Side-chain swaps in an antibody Fv designed against ArsR2

The target was the arsenic resistance transcriptional regulator ArsR2 from Gammaproteobacteria.

Target sequence: MNPSLLFKCLSDETRLLSTLLIYTENELCVCELMEALDDSQPKISRHLAQLRSCGLLADRRDRQWVYYRLHPDLGSWVHEILATTAGAEKERLSQALDKLHVMQCRPQSCA

Starting Fv sequence: VH: QVQLVQSGAEVKKPGASVKVSCKASGYTYNYPLIHWVRQAPGQGLEWMGRINRYVGLTKYAPRLQDRVTMTRDTSTSTVYMELSSLRSEDTAVYYCARQEGRYIAYWGQGTTVTVSS VL: DVVMTQSPLSLPVTLGQPASISCKSSQSLNNSYGLRLLNWFQQRPGQSPRRLIYWASNRFSGVPDRFSGSGSGTDFTLKISRVEAEDVGVYYCMQDLALPYTFGQGTRLEIK

All structures and binding outcomes here were predicted by computer, not measured.

The first round applied heavy-chain Pro32Lys/Arg102Lys (numbered sequentially along each chain) to the starting design, which had no reliable pose from which to read contacts. When introduced into this binder, the swaps impaired predicted binding. The variant could not be placed reliably either, leaving the loss unexplained, and the starting design was retained.

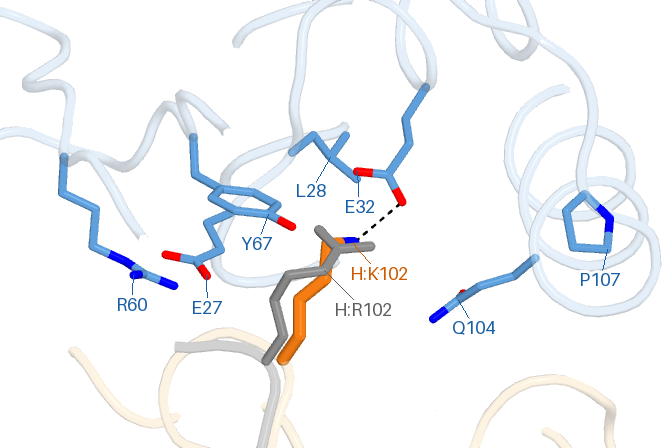
Heavy-chain Arg102Lys near target Glu27, Glu32 and Tyr67, with the old side chain gray, the new one orange and target residues blue. Only one of the repeated predictions is pictured each time, with dashes for its possible hydrogen bonds; the description keeps to bonds found in a majority of the models.

Round 2 made heavy-chain Tyr29His/Asn52Phe, in CDR-H1 and CDR-H2, again at residues with no assignable partners. These swaps weakened modelled binding. No dependable pose emerged to suggest why, and both were dropped.

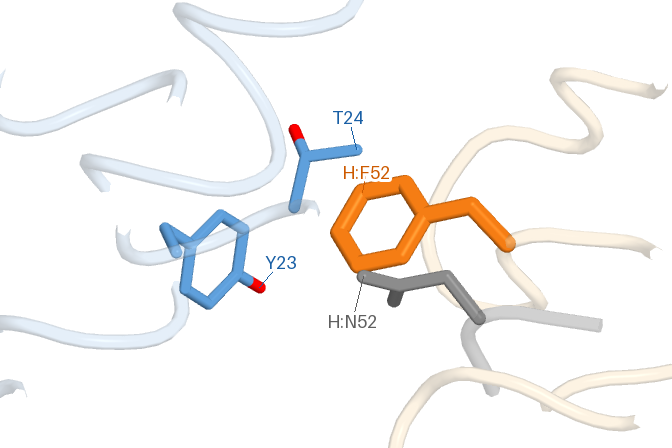
Heavy-chain Asn52Phe beside target Tyr23 and Thr24.

Round 3 combined heavy-chain Leu57Trp in CDR-H2 with light-chain Asn30Val/Leu35Gln in CDR-L1, where the old contacts were likewise unknown. The variant was predicted to bind more strongly and became the best design so far. It adopted a defined pose, with heavy-chain Trp57 against target Thr24, Lys90, Leu93 and Leu97, and light-chain Gln35 against target Trp65. Light-chain Val30 had no consistent partner. The broad indole plausibly anchored the Fv on a largely nonpolar helical patch, although no swap was tested alone.

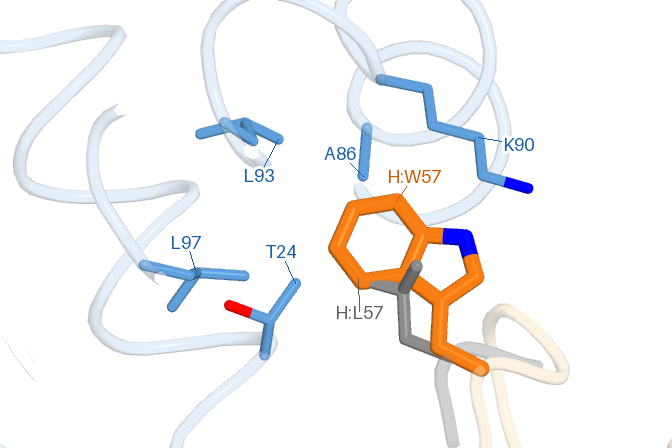
Heavy-chain Leu57Trp with target Thr24, Lys90, Leu93 and Leu97.

Round 4 introduced heavy-chain Gly101Ala/Arg102Met in CDR-H3. The glycine backbone had hydrogen-bonded to target Asn26, while the arginine lay against target Glu27 and Tyr67 and formed a salt bridge with Glu32. Predicted affinity was far lower than for the best design so far, and the pose became uncertain. Methionine could not supply the salt bridge, and the alanine methyl may have crowded the loop.

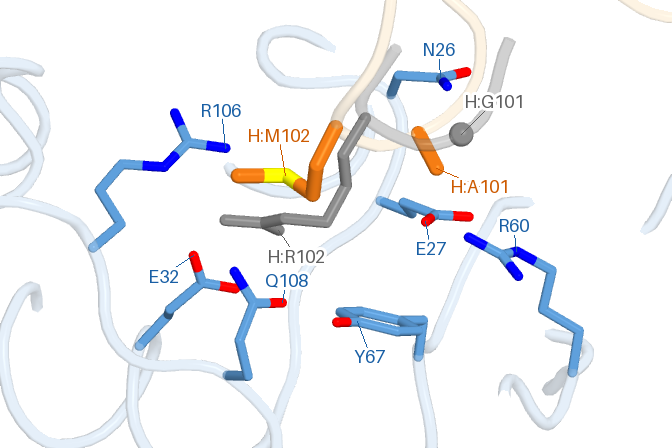
Heavy-chain Gly101Ala/Arg102Met laid onto the earlier pose, near target Asn26, Glu27, Glu32 and Tyr67.

Round 5 evaluated heavy-chain Tyr31Gln with light-chain Gln35Tyr. The tyrosine had grazed target Asn26, and the glutamine had rested on target Trp65. The result was modelled as a looser binder, with no trustworthy pose. An aromatic ring may have fitted poorly beside Trp65, but the heavy-chain swap could equally have been responsible.

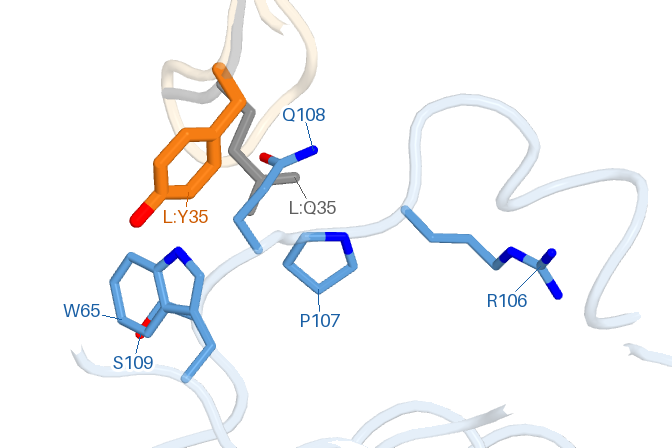
Light-chain Gln35Tyr near target Trp65, Arg106 and Pro107.

Round 6 paired heavy-chain Gln99Leu with light-chain Asn58Tyr. The glutamine had made marginal contact with target Asn26, and the asparagine had hydrogen-bonded to target Arg63. Adding these swaps was expected to make binding much weaker. The variant had no settled placement, possibly because both amides had faced polar partners that suited more hydrophobic side chains poorly.

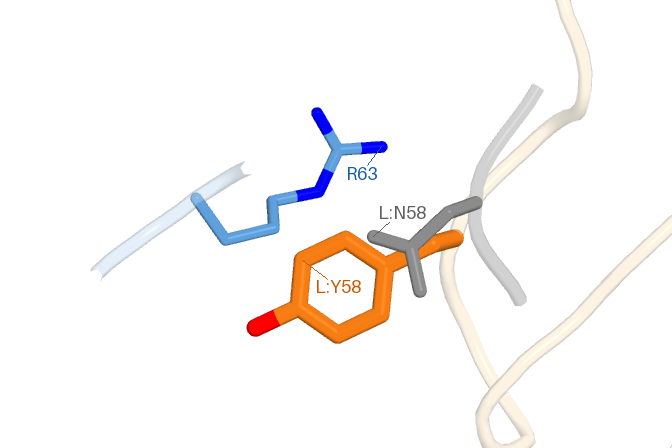
Light-chain Asn58Tyr beside target Arg63.

Round 7 made heavy-chain Tyr29Pro/Arg102Tyr and light-chain Leu97Val. On the target, the old tyrosine had contacted Ser76 and His79, the arginine had paired with Glu32, and the leucine had brushed Cys105. Together the swaps severely impaired predicted binding, and new contacts could not be assigned. Loss of the positive charge was a plausible cause, as was a proline constraining CDR-H1.

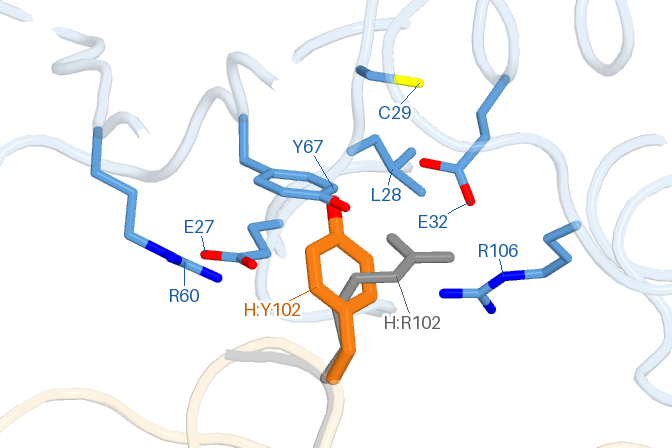
Heavy-chain Arg102Tyr overlaid on the earlier pose, with target Glu27, Glu32 and Tyr67.

Round 8 tested heavy-chain Gly101His/Arg102Phe, again replacing the residues that bonded to target Asn26 and Glu32. This pair greatly weakened modelled binding and left no reliable pose. The acidic target patch may have needed a cation that phenylalanine could not provide, though a bulky histidine in place of glycine could also have disrupted the loop.

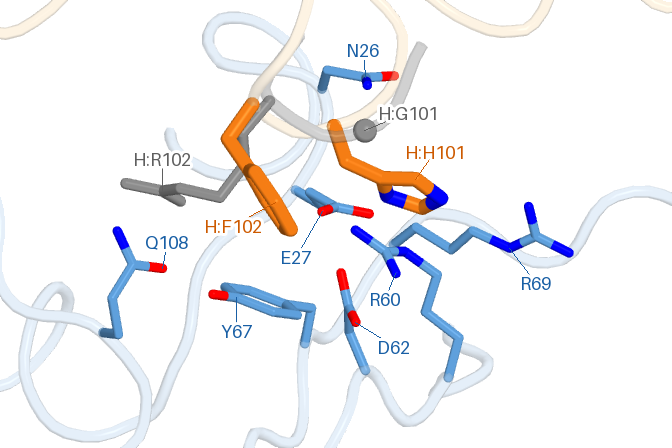
Heavy-chain Gly101His/Arg102Phe laid onto the earlier pose, near target Asn26, Glu27 and Tyr67.

Round 9 joined heavy-chain Val55Trp to light-chain Gln35Val. The old valine had lightly touched target Tyr23, Thr24, Ala83 and Ala86, and the glutamine had met target Trp65. The variant was predicted to bind far less strongly and could not be positioned with confidence. Tryptophan may have been too large for the space by these helices, and valine too short to replace glutamine.

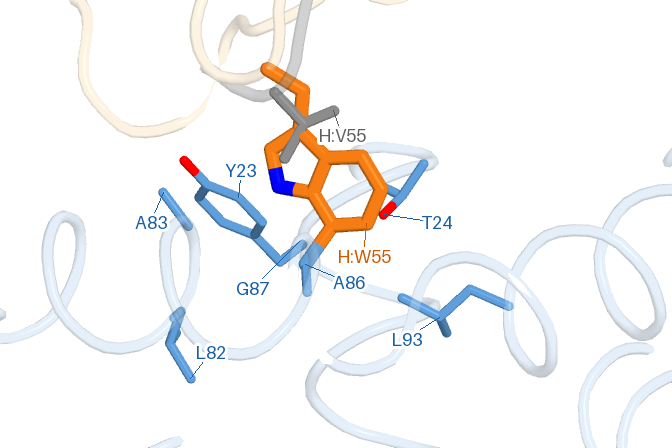
Heavy-chain Val55Trp among target Tyr23, Thr24, Ala83 and Ala86.

Round 10 introduced heavy-chain Tyr31Asn/Trp57Asp, changing the tyrosine at the edge of target Asn26 and the tryptophan covering target Thr24, Lys90, Leu93 and Leu97. Computed affinity was lower, and the pose was unresolved. A small, charged aspartate was probably a poor match for the leucines, and may have obscured any effect of the asparagine.

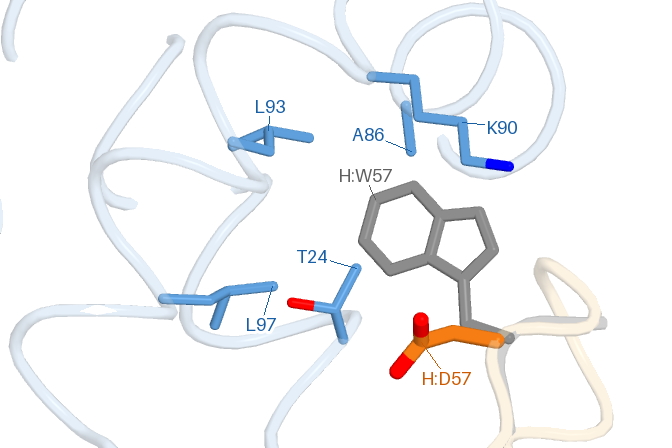
Heavy-chain Trp57Asp overlaid on the earlier pose, with target Thr24, Lys90, Leu93 and Leu97.

Round 11 evaluated heavy-chain Tyr29His with light-chain Ala98Met. The tyrosine had leaned on target Ser76 and His79, whereas the alanine had no lasting contact. The result was modelled as about as tight a binder as the round 3 design, which remained the best design so far. The pose shifted, the new histidine touched only target His79, and the methionine found no steady partner. Heavy-chain position 29 thus seemed to tolerate a smaller ring.

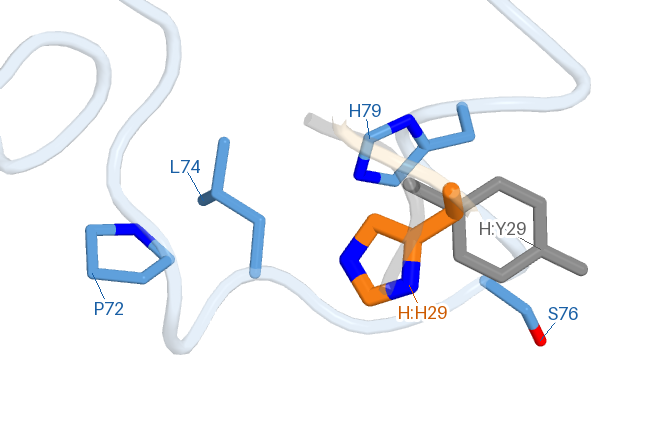
Heavy-chain Tyr29His near target Pro72, Ser76 and His79.

Round 12 made heavy-chain Tyr31Asp/Tyr103His, replacing tyrosines that only skimmed target Asn26 and Asp62, respectively. Adding the pair was predicted to make binding much tighter, and both were carried forward. Asp31 packed against target Asn26 and hydrogen-bonded to it, as did the backbone of heavy-chain Leu33, while the heavy-chain Gln99 backbone also gained a bond to Asn26. Light-chain Ser32 bonded to the backbone of target Met103. Heavy-chain His103 made no stable contact, and Trp57 lost touch with target Leu97. The short aspartate probably let the loops close around Asn26, although removing the other tyrosine may also have helped.

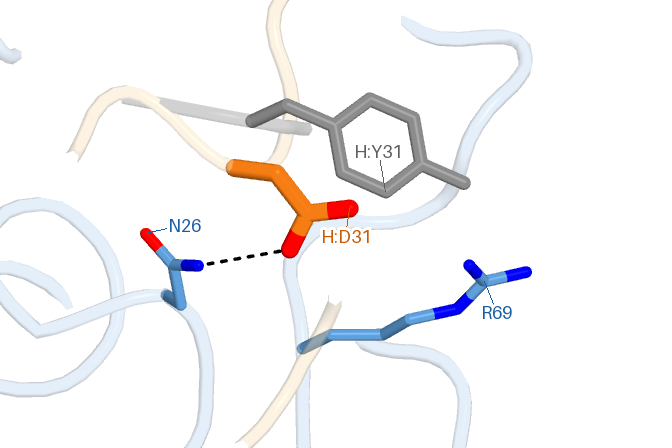
Heavy-chain Tyr31Asp with target Asn26 and Arg69.

Round 13 combined heavy-chain Val55Ile with light-chain Leu99Phe. The valine now sat against target Ala83, and the leucine against target His101. The variant was predicted to bind more strongly and became the best design so far. Ile55 contacted target Tyr23, Thr24 and Ala86, and Phe99 stayed on His101. Heavy-chain Asn52 gained a hydrogen bond to the target Tyr23 backbone, and heavy-chain Trp57 regained target Leu97. Light-chain Ser32 and Tyr33 let go of target Met103 and Glu32, respectively. One extra carbon may have filled a space that tryptophan had overfilled, but the phenylalanine could have shared the credit.

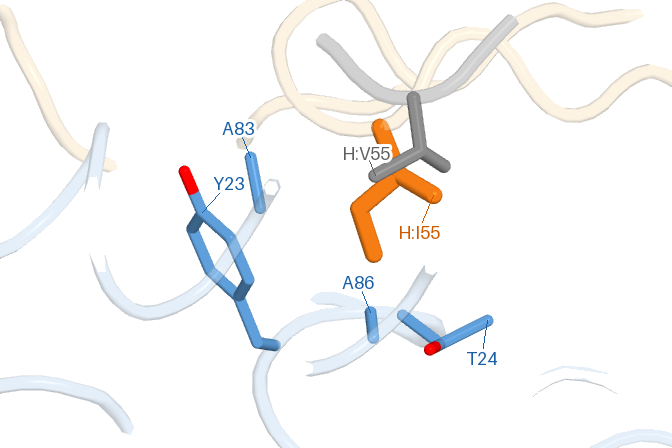
Heavy-chain Val55Ile among target Tyr23, Thr24, Ala83 and Ala86.

Round 14 tested heavy-chain Asp31Tyr/Ile55Val, reverting the aspartate bonded to target Asn26 and the isoleucine against target Tyr23, Thr24 and Ala86. Predicted affinity was far lower than for the best design so far. Tyr31 again only grazed Asn26, and Val55 touched target Tyr23 and Ala83. Heavy-chain Leu33 lost its hold on Asn26, and heavy-chain Asn30 its bond to the target Leu70 backbone. Because the Leu33 bond had coexisted with valine in round 12, the returning tyrosine was the likelier cause.

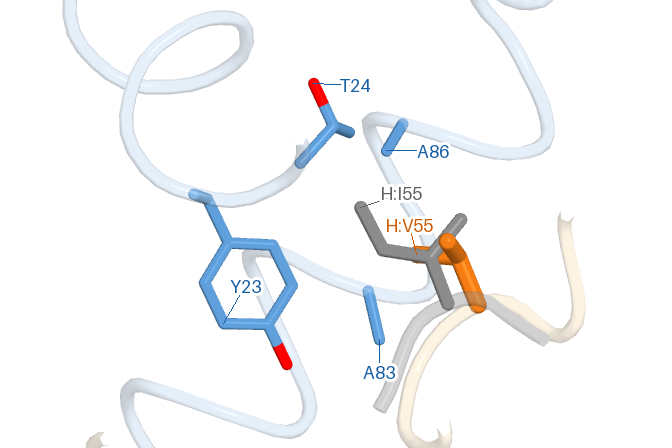
Heavy-chain Ile55Val with target Tyr23, Thr24, Ala83 and Ala86.

Round 15 evaluated light-chain Tyr54Pro/Trp55Leu. The framework tyrosine had touched and hydrogen-bonded to target Asp62, and the CDR-L2 tryptophan had spanned target Asp62, Arg63, Trp65 and Tyr67. The resulting Fv was modelled as a looser binder and was not kept. Proline made no steady contact and leucine scarcely reached Asp62, suggesting that this largely strand-built surface was better covered by large aromatic side chains.

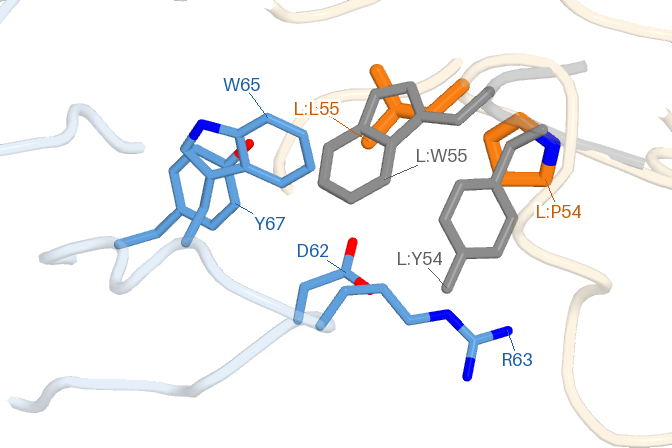
Light-chain Tyr54Pro/Trp55Leu near target Asp62, Arg63, Trp65 and Tyr67.

Round 16 made heavy-chain Asn30Met/Ile55Thr and light-chain Val30Glu. On the target, the asparagine had bonded to the Leu70 backbone and touched Pro72, and the isoleucine had met Tyr23, Thr24 and Ala86; the valine had no regular partner. Adding these swaps was expected to make binding weaker. Methionine kept only Pro72, threonine kept only Tyr23, and glutamate engaged nothing consistently. Heavy-chain Asp31 and Leu33 also lost their hydrogen bonds to target Asn26. Removing the amide, shrinking the nonpolar contact, or both may have unseated CDR-H1.

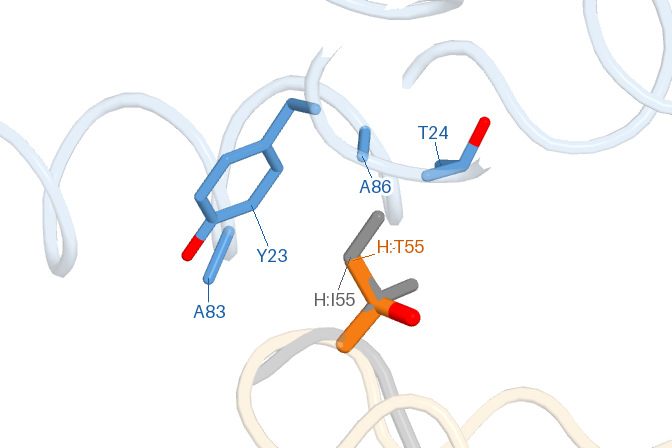
Heavy-chain Ile55Thr beside target Tyr23, Thr24, Ala83 and Ala86.

The best design overall came from round 13. It carried heavy-chain Tyr31Asp/Val55Ile/Leu57Trp/Tyr103His and light-chain Asn30Val/Leu35Gln/Leu99Phe, had a confidently modelled interface, and was predicted to bind far better than the start.

Final Fv sequence: VH: QVQLVQSGAEVKKPGASVKVSCKASGYTYNDPLIHWVRQAPGQGLEWMGRINRYIGWTKYAPRLQDRVTMTRDTSTSTVYMELSSLRSEDTAVYYCARQEGRHIAYWGQGTTVTVSS VL: DVVMTQSPLSLPVTLGQPASISCKSSQSLVNSYGQRLLNWFQQRPGQSPRRLIYWASNRFSGVPDRFSGSGSGTDFTLKISRVEAEDVGVYYCMQDLAFPYTFGQGTRLEIK

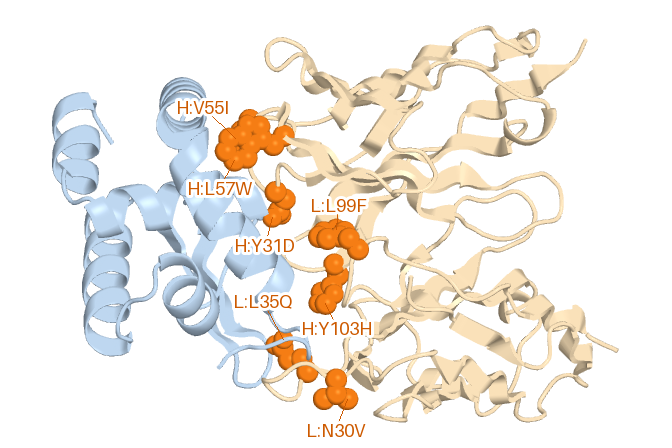
The whole final complex, with the target pale blue, the binder pale orange and side chains that differ from the start as orange spheres.

Because swaps always came in groups, preferences at single positions remained inferences. The predictions favored hydrogen bonds surrounding target Asn26, supplied by a short acceptor at heavy-chain Asp31 and the backbones of heavy-chain Leu33, Gln99 and Gly101, with the amide of heavy-chain Asn30 holding the target Leu70 backbone. On the target helices they favored nonpolar side chains of matching size: medium at heavy-chain Ile55 and broad at Trp57. They also favored a cation at heavy-chain Arg102 opposite target Glu32. Across the target surface from Asp62 to Tyr67, the preferred partners were aromatic light-chain Tyr54 and Trp55 and the amides of light-chain Gln35 and Asn58, while light-chain Phe99 covered target His101.

In the heavy chain, the predictions disfavored combinations that enlarged Gly101, replaced Arg102 or Asn30, restored tyrosine at position 31, put tryptophan or threonine at 55, or put aspartate at 57. In the light chain, they disfavored combinations that removed the aromatic pair or exchanged either amide for a more hydrophobic side chain.